# Swapping residues in a minibinder against an Undibacterium coiled-coil protein

The target is a coiled coil domain-containing protein from Undibacterium.

Target sequence: MMAKHDAKRDAKRDAYIASIKAQLDELNFGMTDMEERITASKEVMRSHYAKEMEKLHIQAQHLSEKLDEIKSASESSWESMITTTEQLRDAFVNSCHYFKAQLRDE

Starting binder sequence: SKEEAEKALEALKEAMKEILEAAKNGASAEELRKKLSELNKAMKKVAELADSDEELLEKSKSYFSMLPDVQLMIIDQISAQQ

This is the structural model for those sequences.
Amino acid sequence: MMAKHDAKRDAKRDAYIASIKAQLDELNFGMTDMEERITASKEVMRSHYAKEMEKLHIQAQHLSEKLDEIKSASESSWESMITTTEQLRDAFVNSCHYFKAQLRDE
Amino acid sequence: SKEEAEKALEALKEAMKEILEAAKNGASAEELRKKLSELNKAMKKVAELADSDEELLEKSKSYFSMLPDVQLMIIDQISAQQ
Repeated sequence: MMAKHDAKRDAKRDAYIASIKAQLDELNFGMTDMEERITASKEVMRSHYAKEMEKLHIQAQHLSEKLDEIKSASESSWESMITTTEQLRDAFVNSCHYFKAQLRDE
Repeated sequence: SKEEAEKALEALKEAMKEILEAAKNGASAEELRKKLSELNKAMKKVAELADSDEELLEKSKSYFSMLPDVQLMIIDQISAQQ
């Protein structure tokens, strides 16, 4: 059960989660384009690219799981998780950027 | 430039070595967060330069393949200390 002023604090947490979720959704959408490019690539390379793509999906899953942890965290603890959440997001962005360079080089 | 790419790759190699050593030695959460920040910074620089440097792209590939597992391990260690 939540007090009325806790609704304002939950709104801050919800806004943060929504912000990261929007970035995650944008990156996931970009991965669908990468999958199409993999399908269009040379057959000998598709297995390699599929393995790299799977690592991107794992990173996306980790970020999503971290958002679930923030949502279920106590009011006093959730903000302490922001630094590692953003480090995961940055790593995923860097990995996506790097993989796009691999696909372009084909 | 060629010099810029070589420096970025060396920074990535050093950042990876340092964070793995820190984790192995039981470094504090604060130290691990700092090392993780340096690793992400080095990754970002290499990823940006690899857009136009095929040699850098090939030389950095194994580091980027290892990164998801390393980062998960580090974040788990940080969480265990909190």

All structures and binding effects described here come from computation, not from experiments.

## 1. A47K

The first variant puts lysine at binder A47, which rests against target H97 and Y98. After A47K, predicted affinity is far lower than for the starting design, which remains the current lead. No reliable binding arrangement emerges, probably because lysine cannot fit where a methyl group meets the rings.

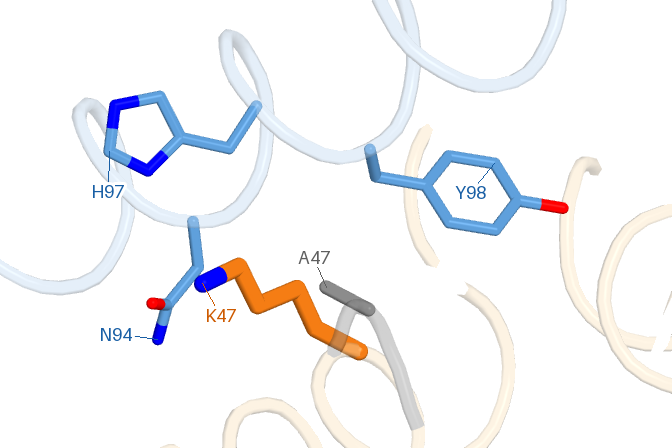
A47K beside target H97 and Y98, with the old side chain gray, the new one orange and target residues blue. Each close-up shows one of several predicted models, with close polar atoms joined by dashes; the text follows the consensus of the predictions, so the two can differ.

## 2. N40D

Binder N40, in helix 2, hydrogen-bonds to the backbone of target Q87, while its own backbone bonds to target N94. In the current lead, N40D is predicted to be highly unfavorable and is dropped. The complex becomes uncertain, plausibly because aspartate cannot donate a hydrogen bond to a backbone carbonyl.

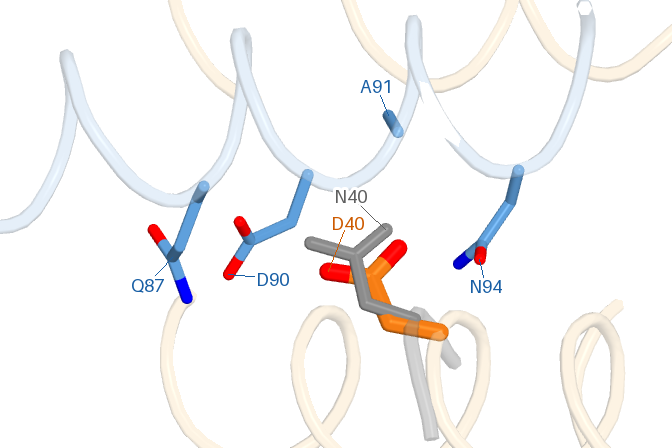
N40D with target Q87, D90 and N94.

## 3. L57I

In helix 3, binder L57 touches target Y98, A101, Q102 and D105, and its backbone hydrogen-bonds to Y98. The computed outcome of L57I is positive, and this variant becomes the current lead. Isoleucine keeps the backbone bond and the packing against A101 and Q102, while binder F64 gains contact with target S95. Branching nearer the backbone may seat the helix better.

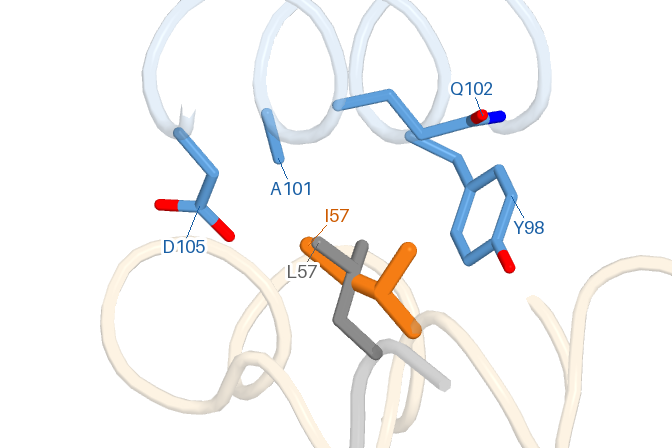
L57I with target Y98, A101 and Q102.

## 4. D51E

Binder D51 hydrogen-bonds to target H97. With D51E, predicted binding is essentially unaffected, so aspartate stays. Glutamate keeps the bond and also leans on H97, suggesting that either acid can reach this histidine.

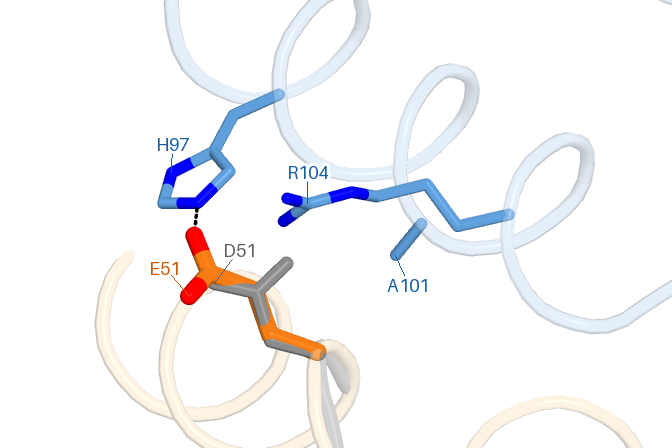
D51E with target H97 and R104.

## 5. F64L

The ring of binder F64 lies against target S95 and Y98. After F64L, modelled affinity is much lower, and the swap is discarded. The binder can no longer be placed with confidence. Leucine is hydrophobic too, so the ring's size and flat face probably matter.

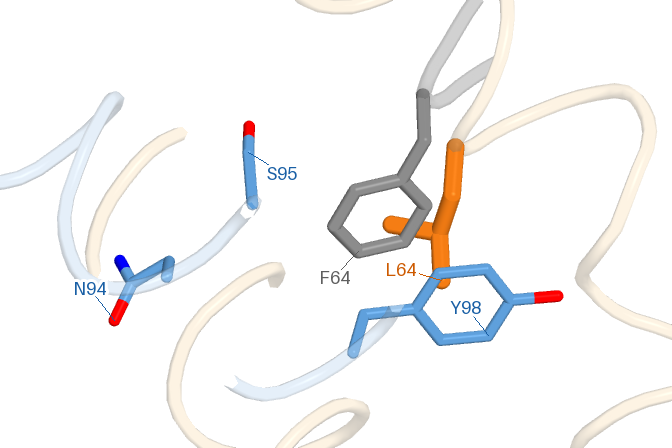
F64L with target S95 and Y98.

## 6. I75H

Binder I75, late in helix 3, contacts target T84 and L88. I75H seems inconsequential for predicted binding and is not kept. Histidine touches the same partners, although packing is lost between binder S60 and target Y98, and between binder I78 and target T84. The site apparently tolerates some polarity.

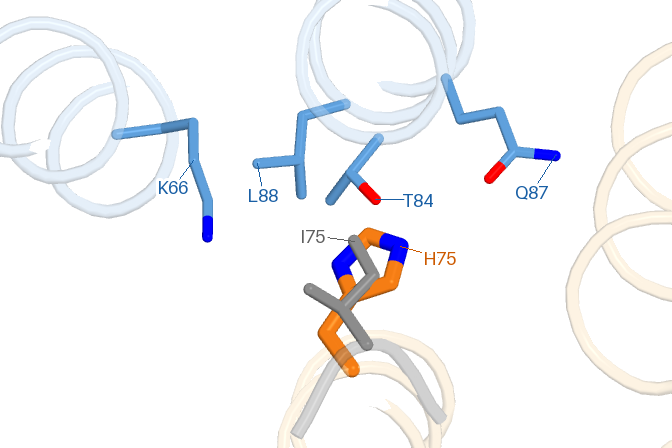
I75H with target T84 and L88.

## 7. I57R

Arginine replaces binder I57, which sits against target A101 and Q102. Against the current lead, the computed outcome is negative, so isoleucine stays. Arginine forms a salt bridge with target D105, but binder D51 and S60 lose their hydrogen bonds to target H97 and Y98, respectively. These losses may outweigh the new charge pair.

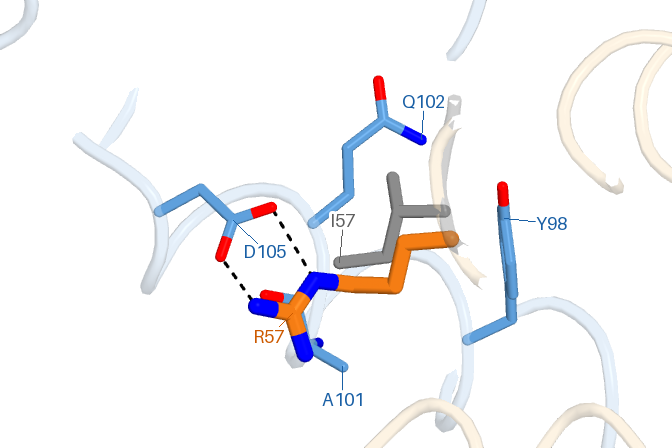
I57R with target Y98, A101 and D105.

## 8. D69L

Binder D69 only grazes target K55. With D69L, predicted binding suffers, and the swap is dropped. Leucine finds no lasting partner. Binder S65 gains a hydrogen bond to target K55 and binder Q71 meets target A91, but binder S60 stops packing against target Y98. Removing a negative charge near the lysine is a likely cost.

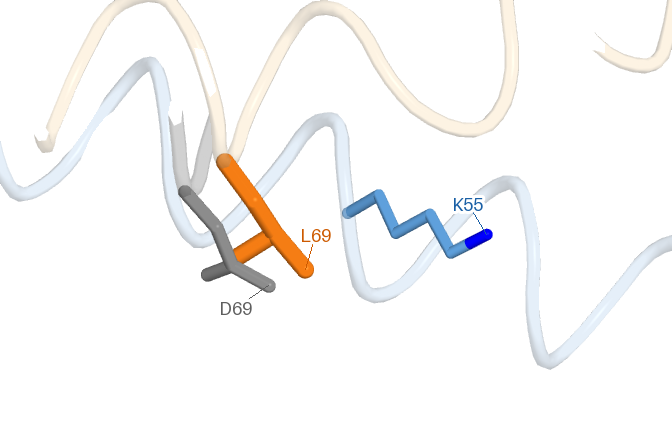
D69L with target K55.

## 9. V46F

Binder V46, in helix 2, makes only marginal contact with target Y98. After V46F, expected affinity is far lower, so valine stays. No dependable complex is found. The bulky ring may crowd Y98 or disturb the packing of the binder's own helices.

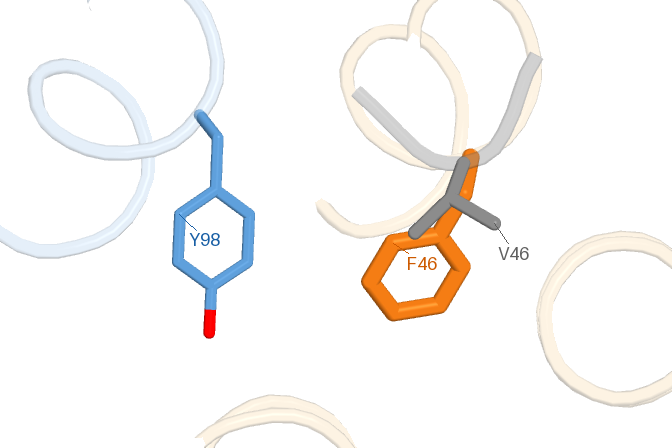
V46F with target Y98.

## 10. R33H

Binder R33 hydrogen-bonds to target Q87 through its backbone. R33H appears favorable to modelled binding and joins L57I in the current lead. Histidine preserves that bond, adds a side-chain bond to Q87, and settles against target T83 and T84. A compact polar ring seems to suit this polar patch better than a long, flexible chain.

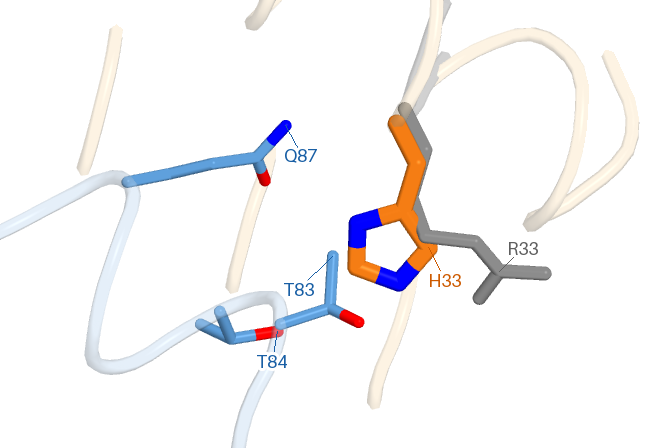
R33H with target T83, T84 and Q87.

## 11. S37D

One turn along, binder S37 brushes target Q87. The computed outcome of S37D is about flat, and serine stays. Aspartate remains just as peripheral, which may explain the indifference despite some shifting of contacts elsewhere.

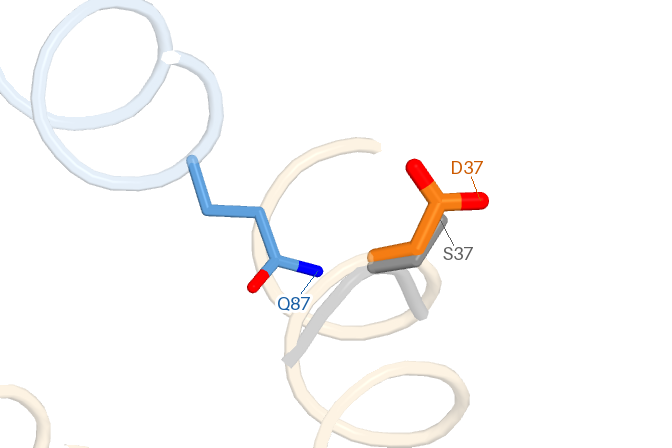
S37D with target Q87.

## 12. K61I

Binder K61 touches target H48, and its backbone hydrogen-bonds to target Y98. With K61I, predicted binding suffers greatly, so lysine stays. The binder docks differently, with isoleucine against target I38 and F99. The added hydrophobic surface may encourage this arrangement, though the contacts do not explain why the original one is lost.

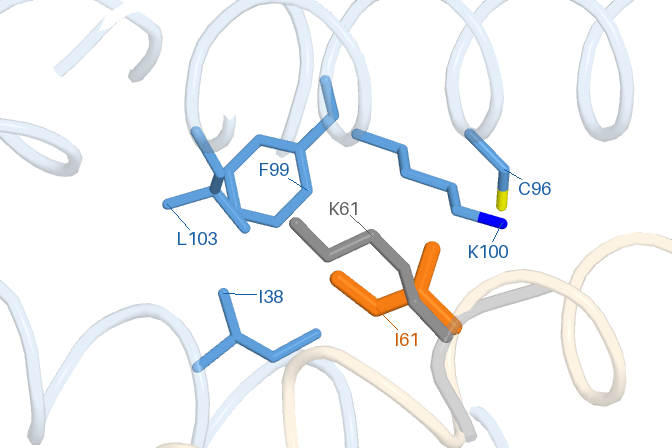
K61I with target I38 and F99, the old binder overlaid on the new pose.

## 13. M43Q

Binder M43, in helix 2, scarcely reaches target N94 in the current lead. After M43Q, predicted affinity is higher, and the swap is carried forward. Glutamine lies against N94 and hydrogen-bonds to target N94, S95 and the backbone of A91. Its amide probably satisfies polar groups that methionine cannot, although contacts also shift elsewhere.

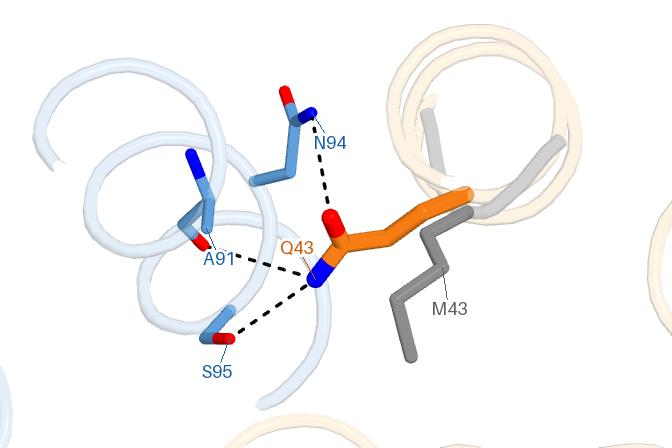
M43Q with target A91, N94 and S95.

## 14. S79E

Near the binder's C-terminus, S79 hydrogen-bonds to target K66. S79E seems to make little difference to computed binding and is not kept. Glutamate forms a salt bridge with K66 but also approaches target E69, so attraction and repulsion may cancel.

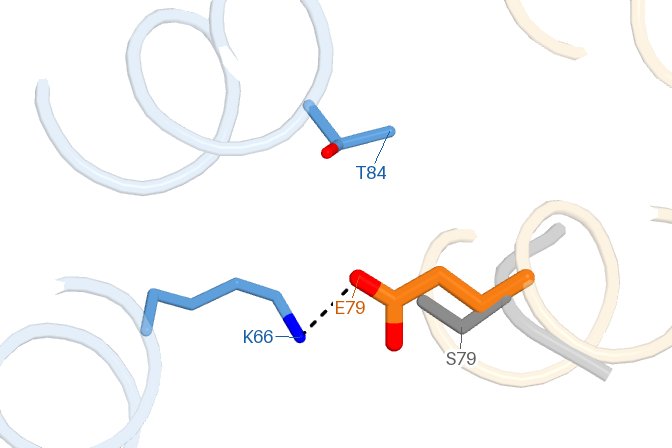
S79E with target K66 and T84.

## 15. D69E

In the current lead, binder D69 now forms a salt bridge with target K55. The computed outcome of D69E is roughly flat, so aspartate stays. Glutamate hardly touches the lysine. Taken with D69L, this suggests that a nearby negative charge matters more than an exact pairing.

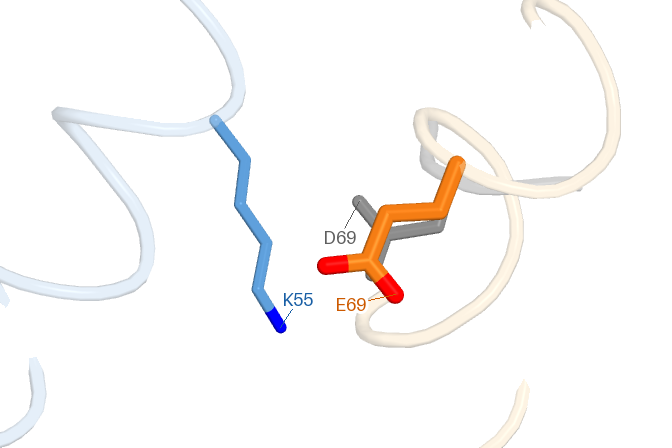
D69E with target K55.

## 16. Q71A

Binder Q71 hydrogen-bonds to target Q59 and rests on target A91. With Q71A, modelled binding suffers badly, and glutamine stays. The variant has no convincing placement on the target. Alanine is presumably too short to span these partners, and its side chain cannot hydrogen-bond.

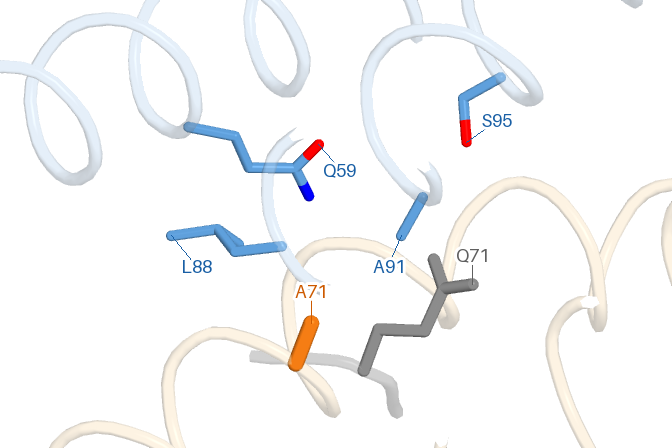
Q71A with target Q59 and A91.

## 17. E48D

Binder E48 has only a glancing contact with target H97. After E48D, predicted affinity is about the same, and the swap is left out. Aspartate hydrogen-bonds to H97, and the backbone of binder D51 bonds to target R104. The contacts do not explain why these additions bring no gain.

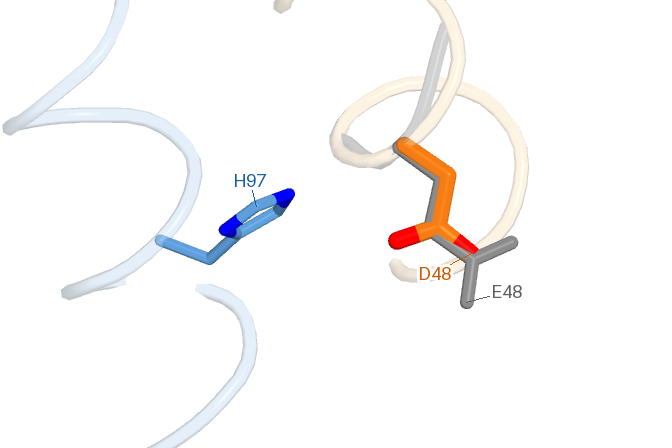
E48D with target H97.

## 18. I57V

Valine shortens binder I57, which contacts target A101 and Q102. The swap appears neutral for predicted binding, so isoleucine stays. Valine loses A101 but keeps Q102 and the backbone bond to target Y98. Like isoleucine, and unlike leucine or arginine, it branches at the beta carbon, which may be the useful feature.

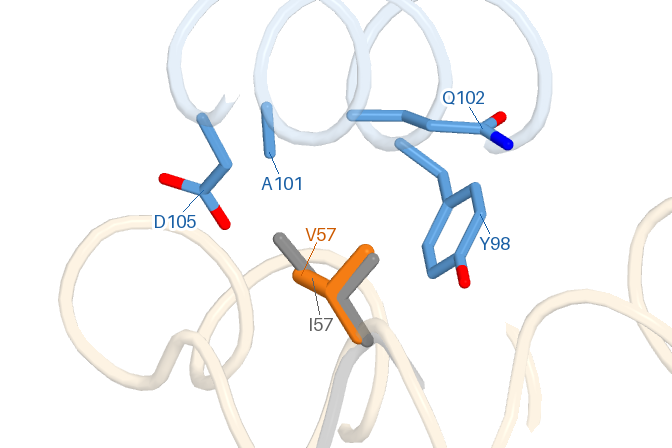
I57V with target Y98, A101 and Q102.

## 19. Q43R

Binder Q43 hydrogen-bonds to target A91, N94 and S95. The computed outcome of Q43R is strongly negative, and glutamine stays. Arginine touches A91 and N94 without those bonds, and binder Q71 loses its hold on target Q59 and A91. Like methionine, arginine lacks the amide, and its bulk probably displaces neighbors as well.

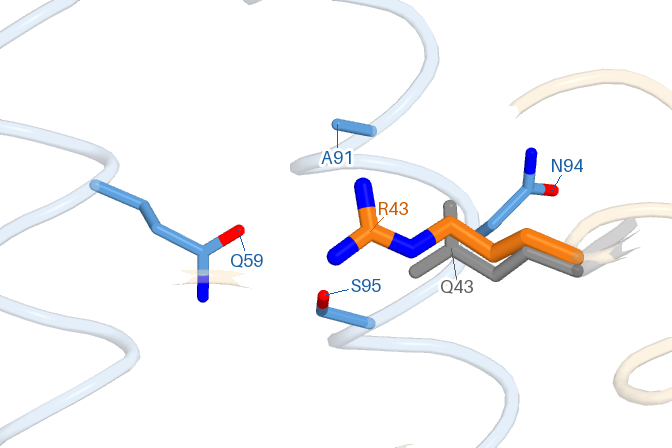
Q43R with target Q59, A91, N94 and S95.

## The resulting design

The best design combines R33H+M43Q+L57I. It is predicted to bind far better than the starting design, with a confidently modelled interface.

Final binder sequence: SKEEAEKALEALKEAMKEILEAAKNGASAEELHKKLSELNKAQKKVAELADSDEELIEKSKSYFSMLPDVQLMIIDQISAQQ

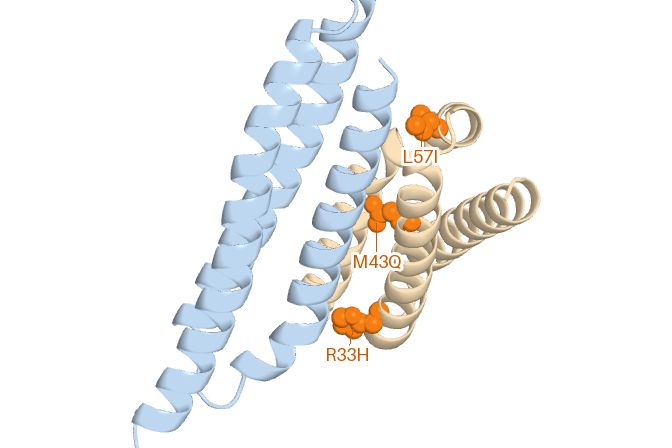
The final complex, with the target pale blue, the binder pale orange and the side chains of R33H+M43Q+L57I as orange spheres.

## What this target wants from a binder

Binder helices 2 and 3 carry the interface. Around target Y98, the predictions favor a close fit: a small side chain at binder position 47, an aromatic ring at 64, and beta-branched isoleucine or valine at 57. They also prefer valine to phenylalanine at 46 and lysine to isoleucine at 61.

Along the target stretch from T83 to S95, they favor neutral hydrogen-bonding groups on the binder: histidine at 33, asparagine at 40 and glutamine at 43. Glutamine at 71 links this region to target Q59, and an acid at binder position 69 complements target K55.

Binder positions 37, 48, 51, 75 and 79 tolerate the swaps tried, without predicted gain. The models argue against added bulk at 46 or 47, charged replacements at 40, 43 or 57, trimming 64 or 71, and hydrophobic replacements at 61 or 69. A new salt bridge or hydrogen bond does not by itself ensure better predicted binding, so each should be weighed against what changes around it.